# Antibody Fv variants against the bacterial RNA-binding protein KhpA

Target, KhpA (possibly a single domain): MSDDVVEGVADELDDDEAPAPTAEDVLAYLVESLVDDPDSVEIDSVEGRRGVSLEVRVAAGDMGRVIGRRGRMANAIRTVVRAAAVKDGVATDVDFVD

Starting Fv, numbered sequentially along each chain: VH: QVQLVQSGAEVKKPGSSVKVSCKASGYFFEVRWMSWVRQAPGQGLEWMGRIKAFNDKTNYAQKFQGRVTITADKSTSTAYMELSSLRSEDTAVYYCARGAYRRNGFDTFDYWGQGTTVTVSS VL: QSVLTQPPSASGTPGQRVTISCSGSSSNIGSNDVNWYQQLPGTAPKLLIYDNNERRRGVPDRFSGSKSGTSASLAISGLQSEDEADYYCAAADSSTKATVFGGGIKLTVL

Predicted starting complex, target first:
């Protein structure tokens, strides 16, 4: 496919992958498995110069489940997501936003 | 890359049923909503329902309640939409569409299948 | 009989600015963010604008969205022939727990 042909419809909207799609999906799986209301889980990717911030929102009352005692669950989530982000080729962090 | 590939065109008689498939790849199929949207010839888009394969939760548009069944097969990453008691007005293109994770977007459809034409005629 | 109301057509000439409207109610646009889809002839819709005014990656900045009250607008500046398409607004409807669409607007570039 030549460059001038590819500039058509598909390539202009071919930014079909989030900046860290594997990391995002792994994060979704982990968080939804931990919460009482998985349907309220929202994840946004925010690109920056140093990588991708994955912002997580959960239903009221679910935040304690994703953070865990002394932040131990949050740290475990970050570790797994960072490993998944290797496949995406980017650095990530996870921000639990209320 | 995310792809949604739908089954081929169907020609059906009134009173019969049709089942359209949507095979997903490039993401964790079960953690995102999958919606079905149809478009009759020369008409606009009409949302039919959605499924989340993680827990098989479904929601259906009231207009289709009782005639539509949406299912998912996690092992093949495939969603299905079955519409029964077909009438000529069910002639349309049927799309699957993946829901995004958005704080205020309950169903923001970031990827769409290519569409499946269903023609209902005698 | 779409839930959201759009004019059926609009037109403009290359280089002009065109504004496409979308009208709803308190249970949909008034309470929820608006998405915009572009549908080229013979193809599936594609997400163009989400969260009222955020452009999907790869969408030129001459496309912009806005929302006020129960109404939303899509503006296209520097109109080009490839912008000729159908445009749909969409939002969640809190009262029905469904996604609702506008009837679509056919944009013709003269």
């Amino acid at each position: 496919m030549s460059d001038d042909v590819v500039e058509g419809v598909a390539d202009e909207l071919d930014d079909d992958e989030a900046p860290a799609p594997t990391a995002e999906d792994v994060l979704a799986y982990l968080v939804e498995s931990l919460v009482d209301d998985p349907d309220s889980v929202e994840i946004d990717s925010v690109e920056g110069r140093r990588g991708v911030s994955l912002e997580v929102r959960v239903a009221a009352g679910d935040m304690g489940r994703v953070i865990g005692r002394r932040g131990r669950m949050a740290n475990a989530i970050r570790t797994v997501v960072r490993a998944a982000a290797v496949k995406d080729g980017v650095a990530t962090d996870v921000d639990f936003v209320d | 890359q995310v792809q949604l590939v739908q089954s081929g065109a169907e020609v059906k008689k009134p009173g019969s049923s049709v089942k359209v498939s949507c095979k997903a790849s490039g993401y964790f199929f079960e953690v995102r909503w999958m919606s079905w949207v149809r478009q009759a010839p020369g008409q606009g888009l009409e949302w039919m329902g959605r499924i989340k394969a993680f827990n098989d939760k479904t929601n259906y548009a009231q207009k289709f309640q009782g005639r539509v069944t949406i299912t998912a097969d996690k092992s093949t990453s495939t969603a299905y939409m079955e519409l029964s008691s077909l009438r000529s007005e069910d002639t349309a293109v049927y799309y699957c569409a993946r829901g995004a994770y958005r704080r205020n977007g309950f169903d923001t459809f970031d990827y769409w299948g290519q569409g499946t034409t269903v023609t209902v005629s005698s | 009989q779409s839930v959201l109301t759009q004019p059926p057509s609009a037109s403009g000439t290359p280089g002009q600015r065109v504004t496409i409207s979308c009208s709803g109610s308190s249970s949909n646009i008034g309470s929820n963010d608006v998405n915009w889809y572009q549908q080229l002839p013979g193809t599936a819709p594609k997400l163009l604008i989400y969260d009222n005014n955020e452009r999907r990656r790869g969408v030129p900045d001459r496309f912009s969205g806005s929302k006020s009250g129960t109404s939303a607008s899509l503006a296209i500046s520097g109109l080009q022939s490839e912008d000729e398409a159908d445009y749909y607004c969409a939002a969640a409807d809190s009262s029905t727990k469904a996604t609702v669409f506008g009837g679509g607007i056919k944009l013709t570039v003269l």

Every structure and binding effect described here is a computational prediction, not a measurement.

## 1. Heavy-chain Phe28→Arg

The predicted effect of Phe28→Arg on binding, judged against the starting template, is a reduction. In CDR-H1, Phe28 rests against Asp25 and Val26 of a target helix and makes a backbone hydrogen bond to Asp25. The arginine design cannot be placed reliably, but a charged group plausibly suits the nonpolar valine poorly, even beside an acid. Phe28 stays.

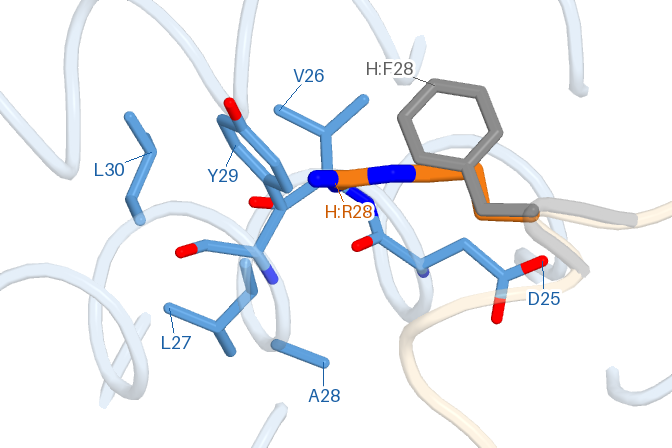
Heavy-chain Phe28→Arg overlaid on the template pose, with the old side chain gray, the new one orange and target residues, including Asp25, Val26 and Tyr29, blue. Dashes in these pictures mark polar contacts in a single prediction; the text counts only contacts that most of the models share.

## 2. Heavy-chain Lys52→Leu

Taken alone, the Lys52→Leu design is predicted to bind less tightly than the template. Lys52, in CDR-H2, forms a salt bridge with target Glu32. Leucine has no charge to offer, which probably explains the loss, although the design's own pose is uncertain. The lysine is kept.

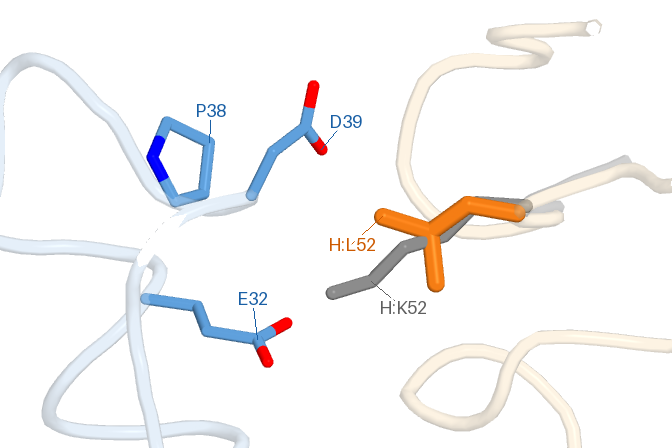
Heavy-chain Lys52→Leu overlaid on the template pose, near target Glu32, Pro38 and Asp39.

## 3. Heavy-chain Arg32→Tyr

The computed binding call for Arg32→Tyr is a loss. Arg32, in CDR-H1, forms salt bridges with target Glu24 and Asp25. No dependable pose emerges with tyrosine, whose long, rigid ring may be unable to bring a polar group to these acids at a useful angle. The template is unchanged.

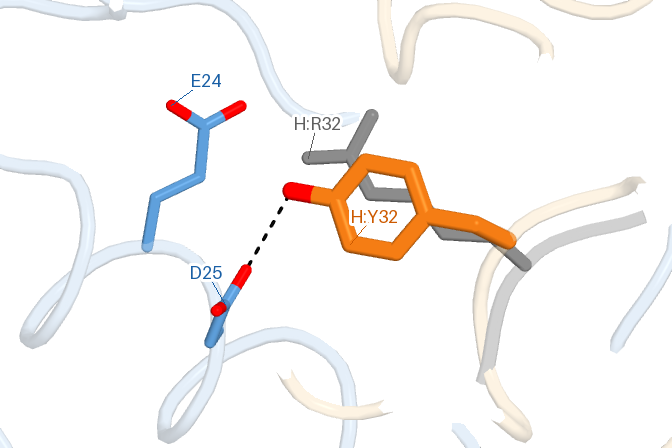
Heavy-chain Arg32→Tyr beside target Glu24 and Asp25.

## 4. Heavy-chain Val31→Tyr

In silico, the affinity of the Val31→Tyr design declines relative to the template. Val31, in CDR-H1, lies against the ring of target Tyr29. The new contacts cannot be read with confidence, but a much larger side chain may crowd the target helix. Valine remains.

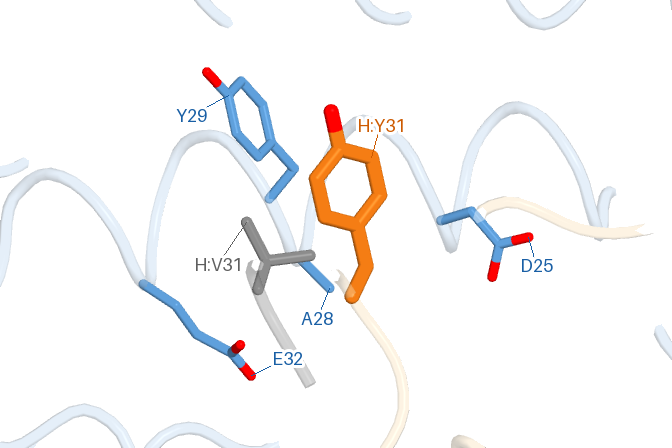
Heavy-chain Val31→Tyr with target Asp25, Ala28, Tyr29 and Glu32.

## 5. Heavy-chain Phe28→Asp

Phe28→Asp is expected to make the Fv a weaker binder than the template, and it is set aside. The modelling leaves its placement unresolved. Aspartate removes the nonpolar surface that meets target Val26 and would bring a negative charge near target Asp25; either could account for the decline.

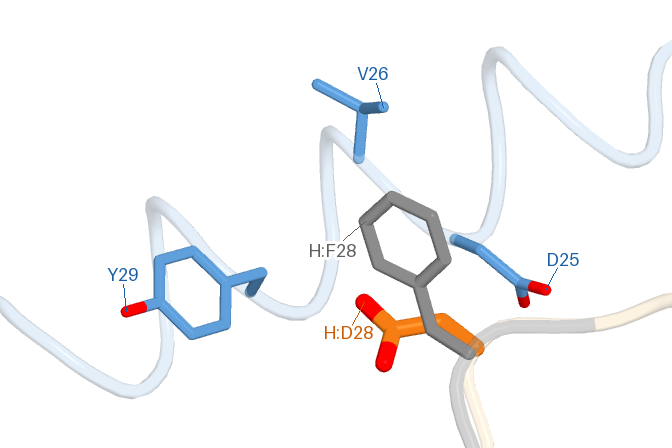
Heavy-chain Phe28→Asp overlaid on the template pose, near target Asp25, Val26 and Tyr29.

## 6. Heavy-chain Phe54→His

Judged against the template, the modelled effect of Phe54→His is reduced binding. Phe54, in CDR-H2, lies across Tyr29, Glu32 and Ser33 of the target helix. The histidine design has no trustworthy pose, though a smaller, more polar ring presumably covers this surface less well. Phe54 is retained.

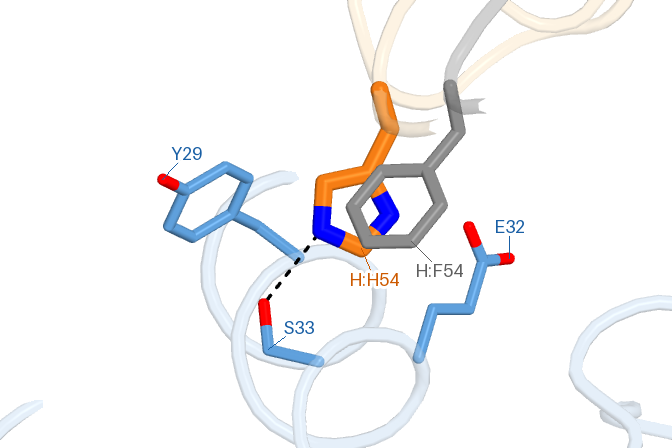
Heavy-chain Phe54→His with target Tyr29, Glu32 and Ser33.

## 7. Heavy-chain Arg103→Leu

On its own, Arg103→Leu is predicted to loosen binding. Arg103, in CDR-H3, leans on Glu42 in a target strand but also sits near the like charge of target Arg57. Leucine would relieve that repulsion, yet yields no reliable pose. The arginine's reach and its attraction to an acidic target may outweigh the penalty, and it stays in the template.

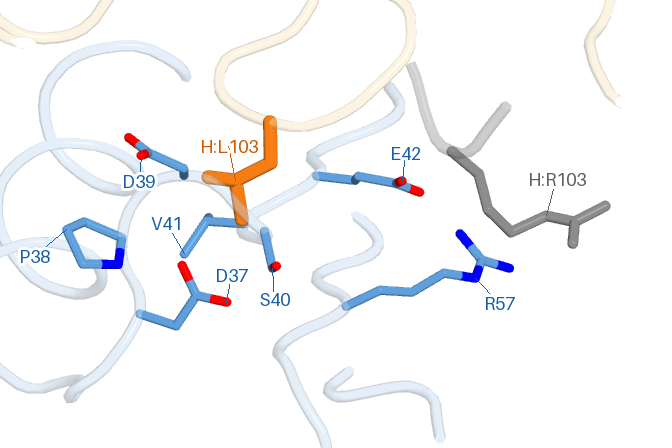
Heavy-chain Arg103→Leu overlaid on the template pose, near target Asp39, Glu42 and Arg57.

## 8. Heavy-chain Arg32→His

The computed binding call for Arg32→His is a large gain, and this design becomes the template. The salt bridges to target Glu24 and Asp25 give way to a hydrogen bond with Asp25. The Fv also repositions, and heavy-chain Tyr101 gains a hydrogen bond to target Glu32.

Since tyrosine at position 32 fares poorly, neither removing the charge nor adding a ring seems sufficient. A compact hydrogen-bonding side chain may let the loops settle better against the helix.

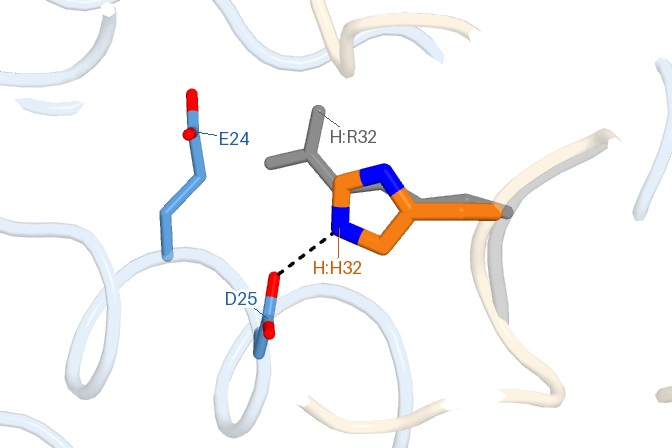
Heavy-chain Arg32→His beside target Glu24 and Asp25.

## 9. Heavy-chain Tyr101→Pro

In silico, the affinity of the Tyr101→Pro design is on par with the template. Tyr101, in CDR-H3, contacts target Ala28, Val41 and Ile43 and hydrogen-bonds to Glu32. Proline only grazes target Glu24, Asp25 and Ile43, while the pose moves and heavy-chain Glu30 meets target Tyr29. Either the rearrangement compensates, or the tyrosine contributes less than its contacts suggest. Proline is not carried forward.

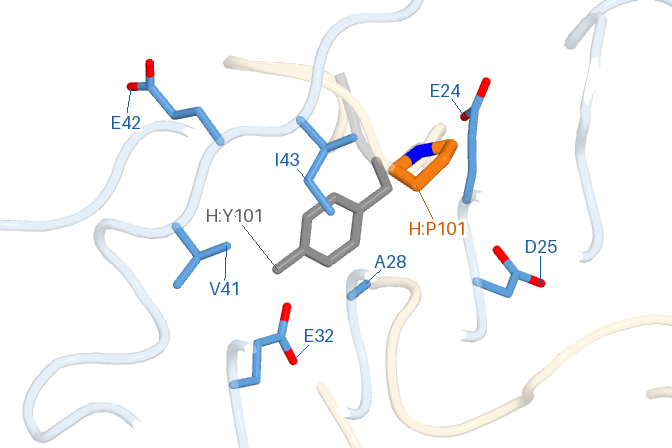
Heavy-chain Tyr101→Pro among target Ala28, Glu32, Val41 and Ile43.

## 10. Heavy-chain Phe54→Trp

Phe54→Trp is expected to make the Fv a far weaker binder than the template. In the current pose, Phe54 fits against target Tyr29, Glu32 and Pro38. The tryptophan design finds no convincing placement, perhaps because its fused rings are too bulky. Together with the histidine result, this suggests a site sensitive to ring size and polarity. Phe54 stays.

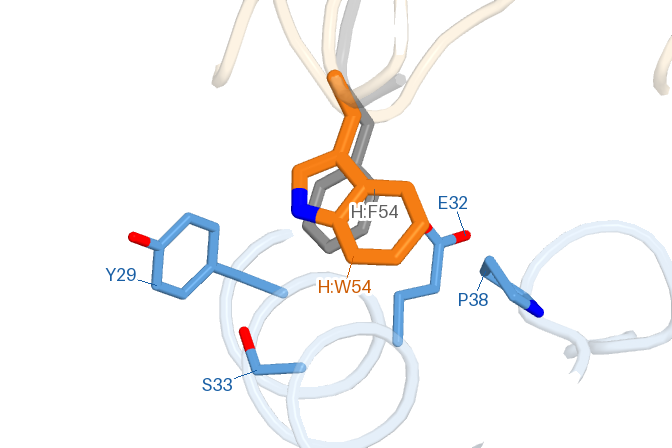
Heavy-chain Phe54→Trp overlaid on the template pose, near target Tyr29, Glu32 and Pro38.

## 11. Heavy-chain Tyr101→Ile

The predicted effect of Tyr101→Ile on binding is an improvement, and the substitution joins His32 in the template. The pose adjusts, and isoleucine keeps the contact with target Ile43 while giving up Ala28, Val41 and the hydrogen bond to Glu32. A branched aliphatic side chain may fit this nonpolar strand residue better than tyrosine or proline does. The lost hydrogen bond appears dispensable.

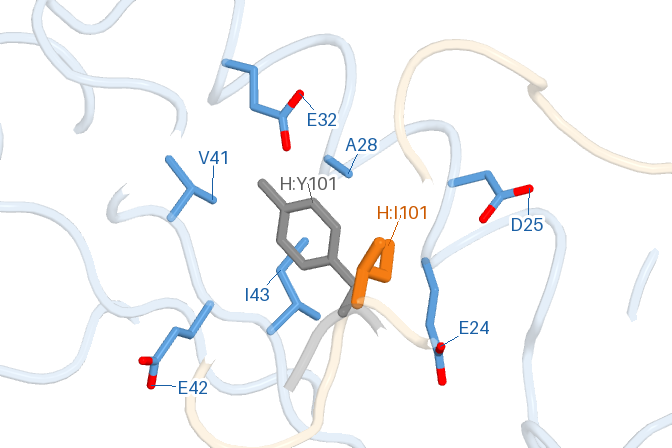
Heavy-chain Tyr101→Ile among target Ala28, Glu32, Val41 and Ile43.

## 12. Heavy-chain Val31→His

Taken alone, the Val31→His design is predicted to bind far less tightly than the template. Val31 now nestles among target Asp25, Ala28 and Tyr29, on adjacent turns of the helix. With histidine the complex is poorly defined. As with tyrosine, a polar ring probably overfills a shallow site, and valine is kept.

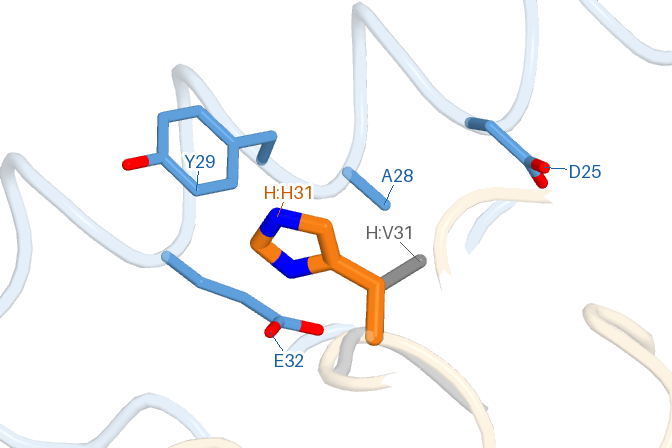
Heavy-chain Val31→His overlaid on the template pose, near target Asp25, Ala28 and Tyr29.

## 13. Heavy-chain Val31→Ile

The computed binding call for Val31→Ile is a large loss, so the template stands. Isoleucine preserves valine's branching and nonpolar character, yet the design cannot be positioned with confidence. This hints that the space between target Asp25, Ala28 and Tyr29 has little room for even an extra methylene.

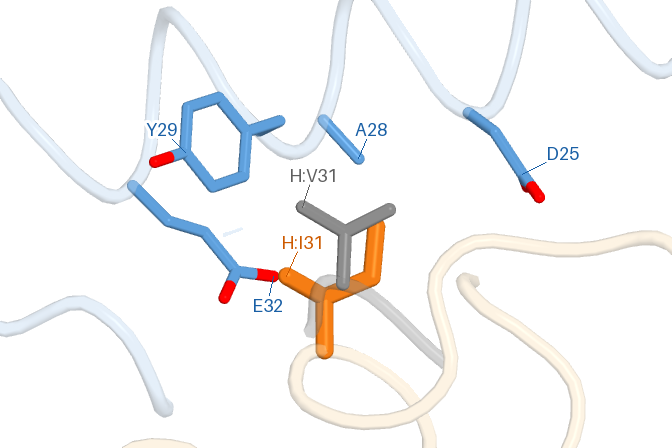
Heavy-chain Val31→Ile with target Asp25, Ala28, Tyr29 and Glu32.

## 14. Heavy-chain Tyr111→Ala

In silico, the affinity of the Tyr111→Ala design roughly matches the template. Tyr111, at the end of CDR-H3, hydrogen-bonds to the backbone of target Asp14. Alanine makes no lasting contact, and the pose changes. The bond may be worth little because this acidic stretch of the target is likely flexible. The template keeps tyrosine.

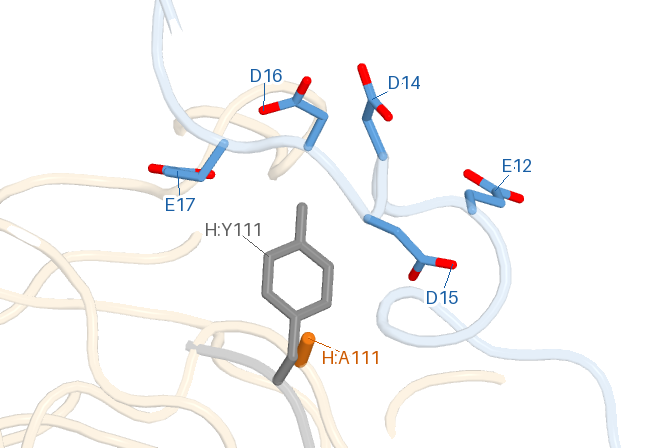
Heavy-chain Tyr111→Ala near target Glu12, Asp14 and Asp15.

## 15. Heavy-chain Phe28→Ile

Phe28→Ile is expected to make the Fv a stronger binder, and it enters the template alongside His32 and Ile101. Isoleucine preserves the backbone hydrogen bond to target Asp25 and the contacts with Asp25 and Val26, but drops the contact that Phe28 makes with Tyr29 in this pose.

No new contact explains the gain. Given the losses with arginine and aspartate, the site seems to prefer a nonpolar side chain, and a smaller one may fit more easily.

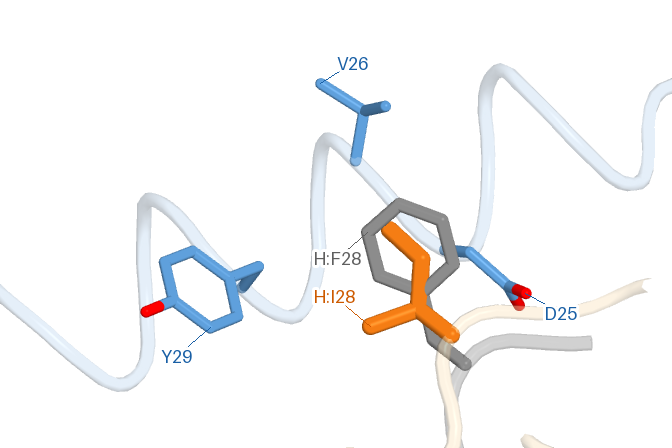
Heavy-chain Phe28→Ile beside target Asp25, Val26 and Tyr29.

## 16. Heavy-chain Val31→Ile with Ile28 in place

Judged against the updated template, the modelled effect of Val31→Ile is reduced binding. This time the pose is interpretable: Ile31 touches target Asp25 and Tyr29 but loses valine's contact with Ala28, while heavy-chain Glu30 comes against Tyr29. The longer side chain may sit less deeply on the helix. The penalty is milder than in design 13, but valine again stays.

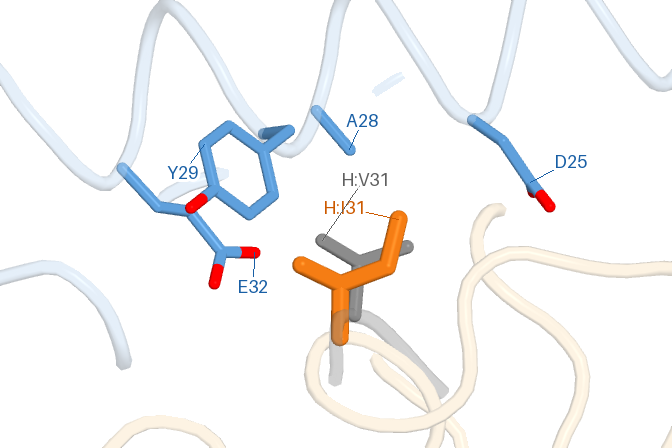
Heavy-chain Val31→Ile near target Asp25, Ala28, Tyr29 and Glu32.

## 17. Heavy-chain Val31→Lys

On its own, Val31→Lys is predicted to loosen binding greatly and is not adopted. Lysine could in principle pair with target Asp25 or Glu32, but no credible pose emerges. Its long, charged side chain probably cannot reproduce valine's close fit against target Asp25, Ala28 and Tyr29.

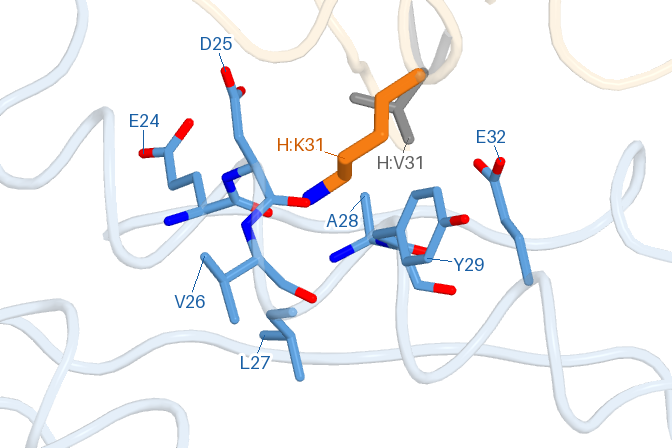
Heavy-chain Val31→Lys overlaid on the template pose, near target Asp25, Ala28, Tyr29 and Glu32.

## 18. Heavy-chain Phe54→Asn

The computed binding call for Phe54→Asn is a loss. Phe54 in this template covers target Glu32 and Pro38, whereas asparagine hydrogen-bonds to Glu32 in an altered pose. The polar bond apparently does not repay the lost nonpolar contact, and phenylalanine is retained.

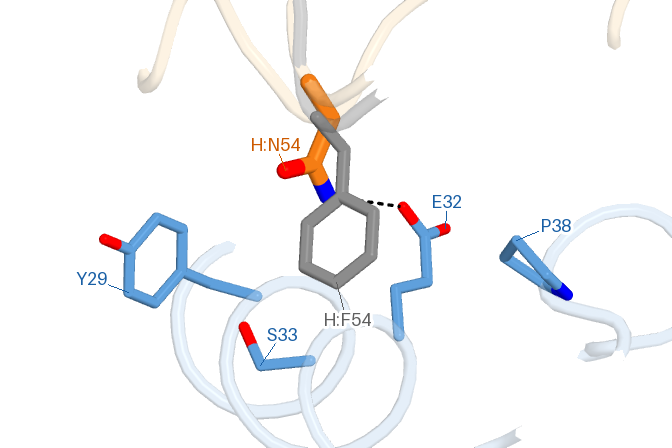
Heavy-chain Phe54→Asn with target Tyr29, Glu32, Ser33 and Pro38.

## The best design and what KhpA favors

Best design: VH: QVQLVQSGAEVKKPGSSVKVSCKASGYIFEVHWMSWVRQAPGQGLEWMGRIKAFNDKTNYAQKFQGRVTITADKSTSTAYMELSSLRSEDTAVYYCARGAIRRNGFDTFDYWGQGTTVTVSS VL: QSVLTQPPSASGTPGQRVTISCSGSSSNIGSNDVNWYQQLPGTAPKLLIYDNNERRRGVPDRFSGSKSGTSASLAISGLQSEDEADYYCAAADSSTKATVFGGGIKLTVL

This Fv carries heavy-chain Phe28→Ile, Arg32→His and Tyr101→Ile. Its predicted binding is far better than that of the start, and its interface is modelled with moderate confidence.

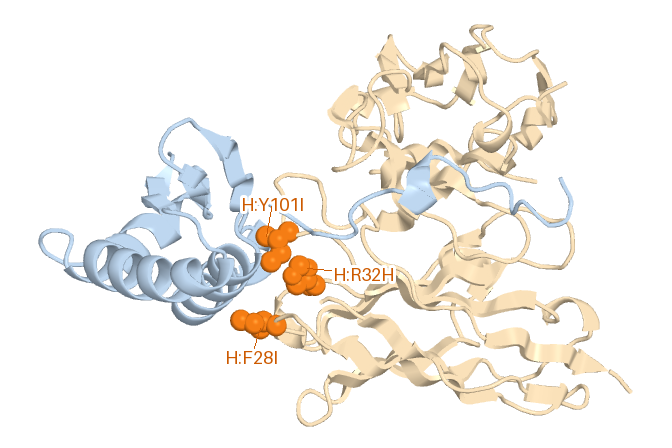
The whole final complex, with KhpA pale blue, the Fv pale orange and the side chains that differ from the start as orange spheres.

Against the target helix spanning Glu24 to Ser33, the predictions favor a compact heavy-chain CDR-H1: nonpolar Ile28, small Val31 and hydrogen-bonding His32. Every larger residue tried at position 31 does worse. Elsewhere in the heavy chain, they favor phenylalanine at 54 against target Glu32 and Pro38, and isoleucine at 101 against target Ile43.

Positive charge appears useful at particular sites, since heavy-chain Lys52 and Arg103 each outperform leucine. Heavy-chain Tyr111 seems to matter little. Other modelled contacts are untested: heavy-chain Asn55 and Lys57 engage target Asp39, light-chain Lys46 and Arg57 pair with target Asp11 and Glu47 respectively, and the light-chain framework meets target Val9, Ala10 and Leu13.

In the heavy chain, the predictions argue against charge at 28, added bulk at 31, tyrosine at 32, and polar or oversized replacements at 54. Acidic as KhpA is, they favor close-fitting, largely uncharged side chains where CDR-H1 meets its helix, with positive charges kept in the neighboring loops.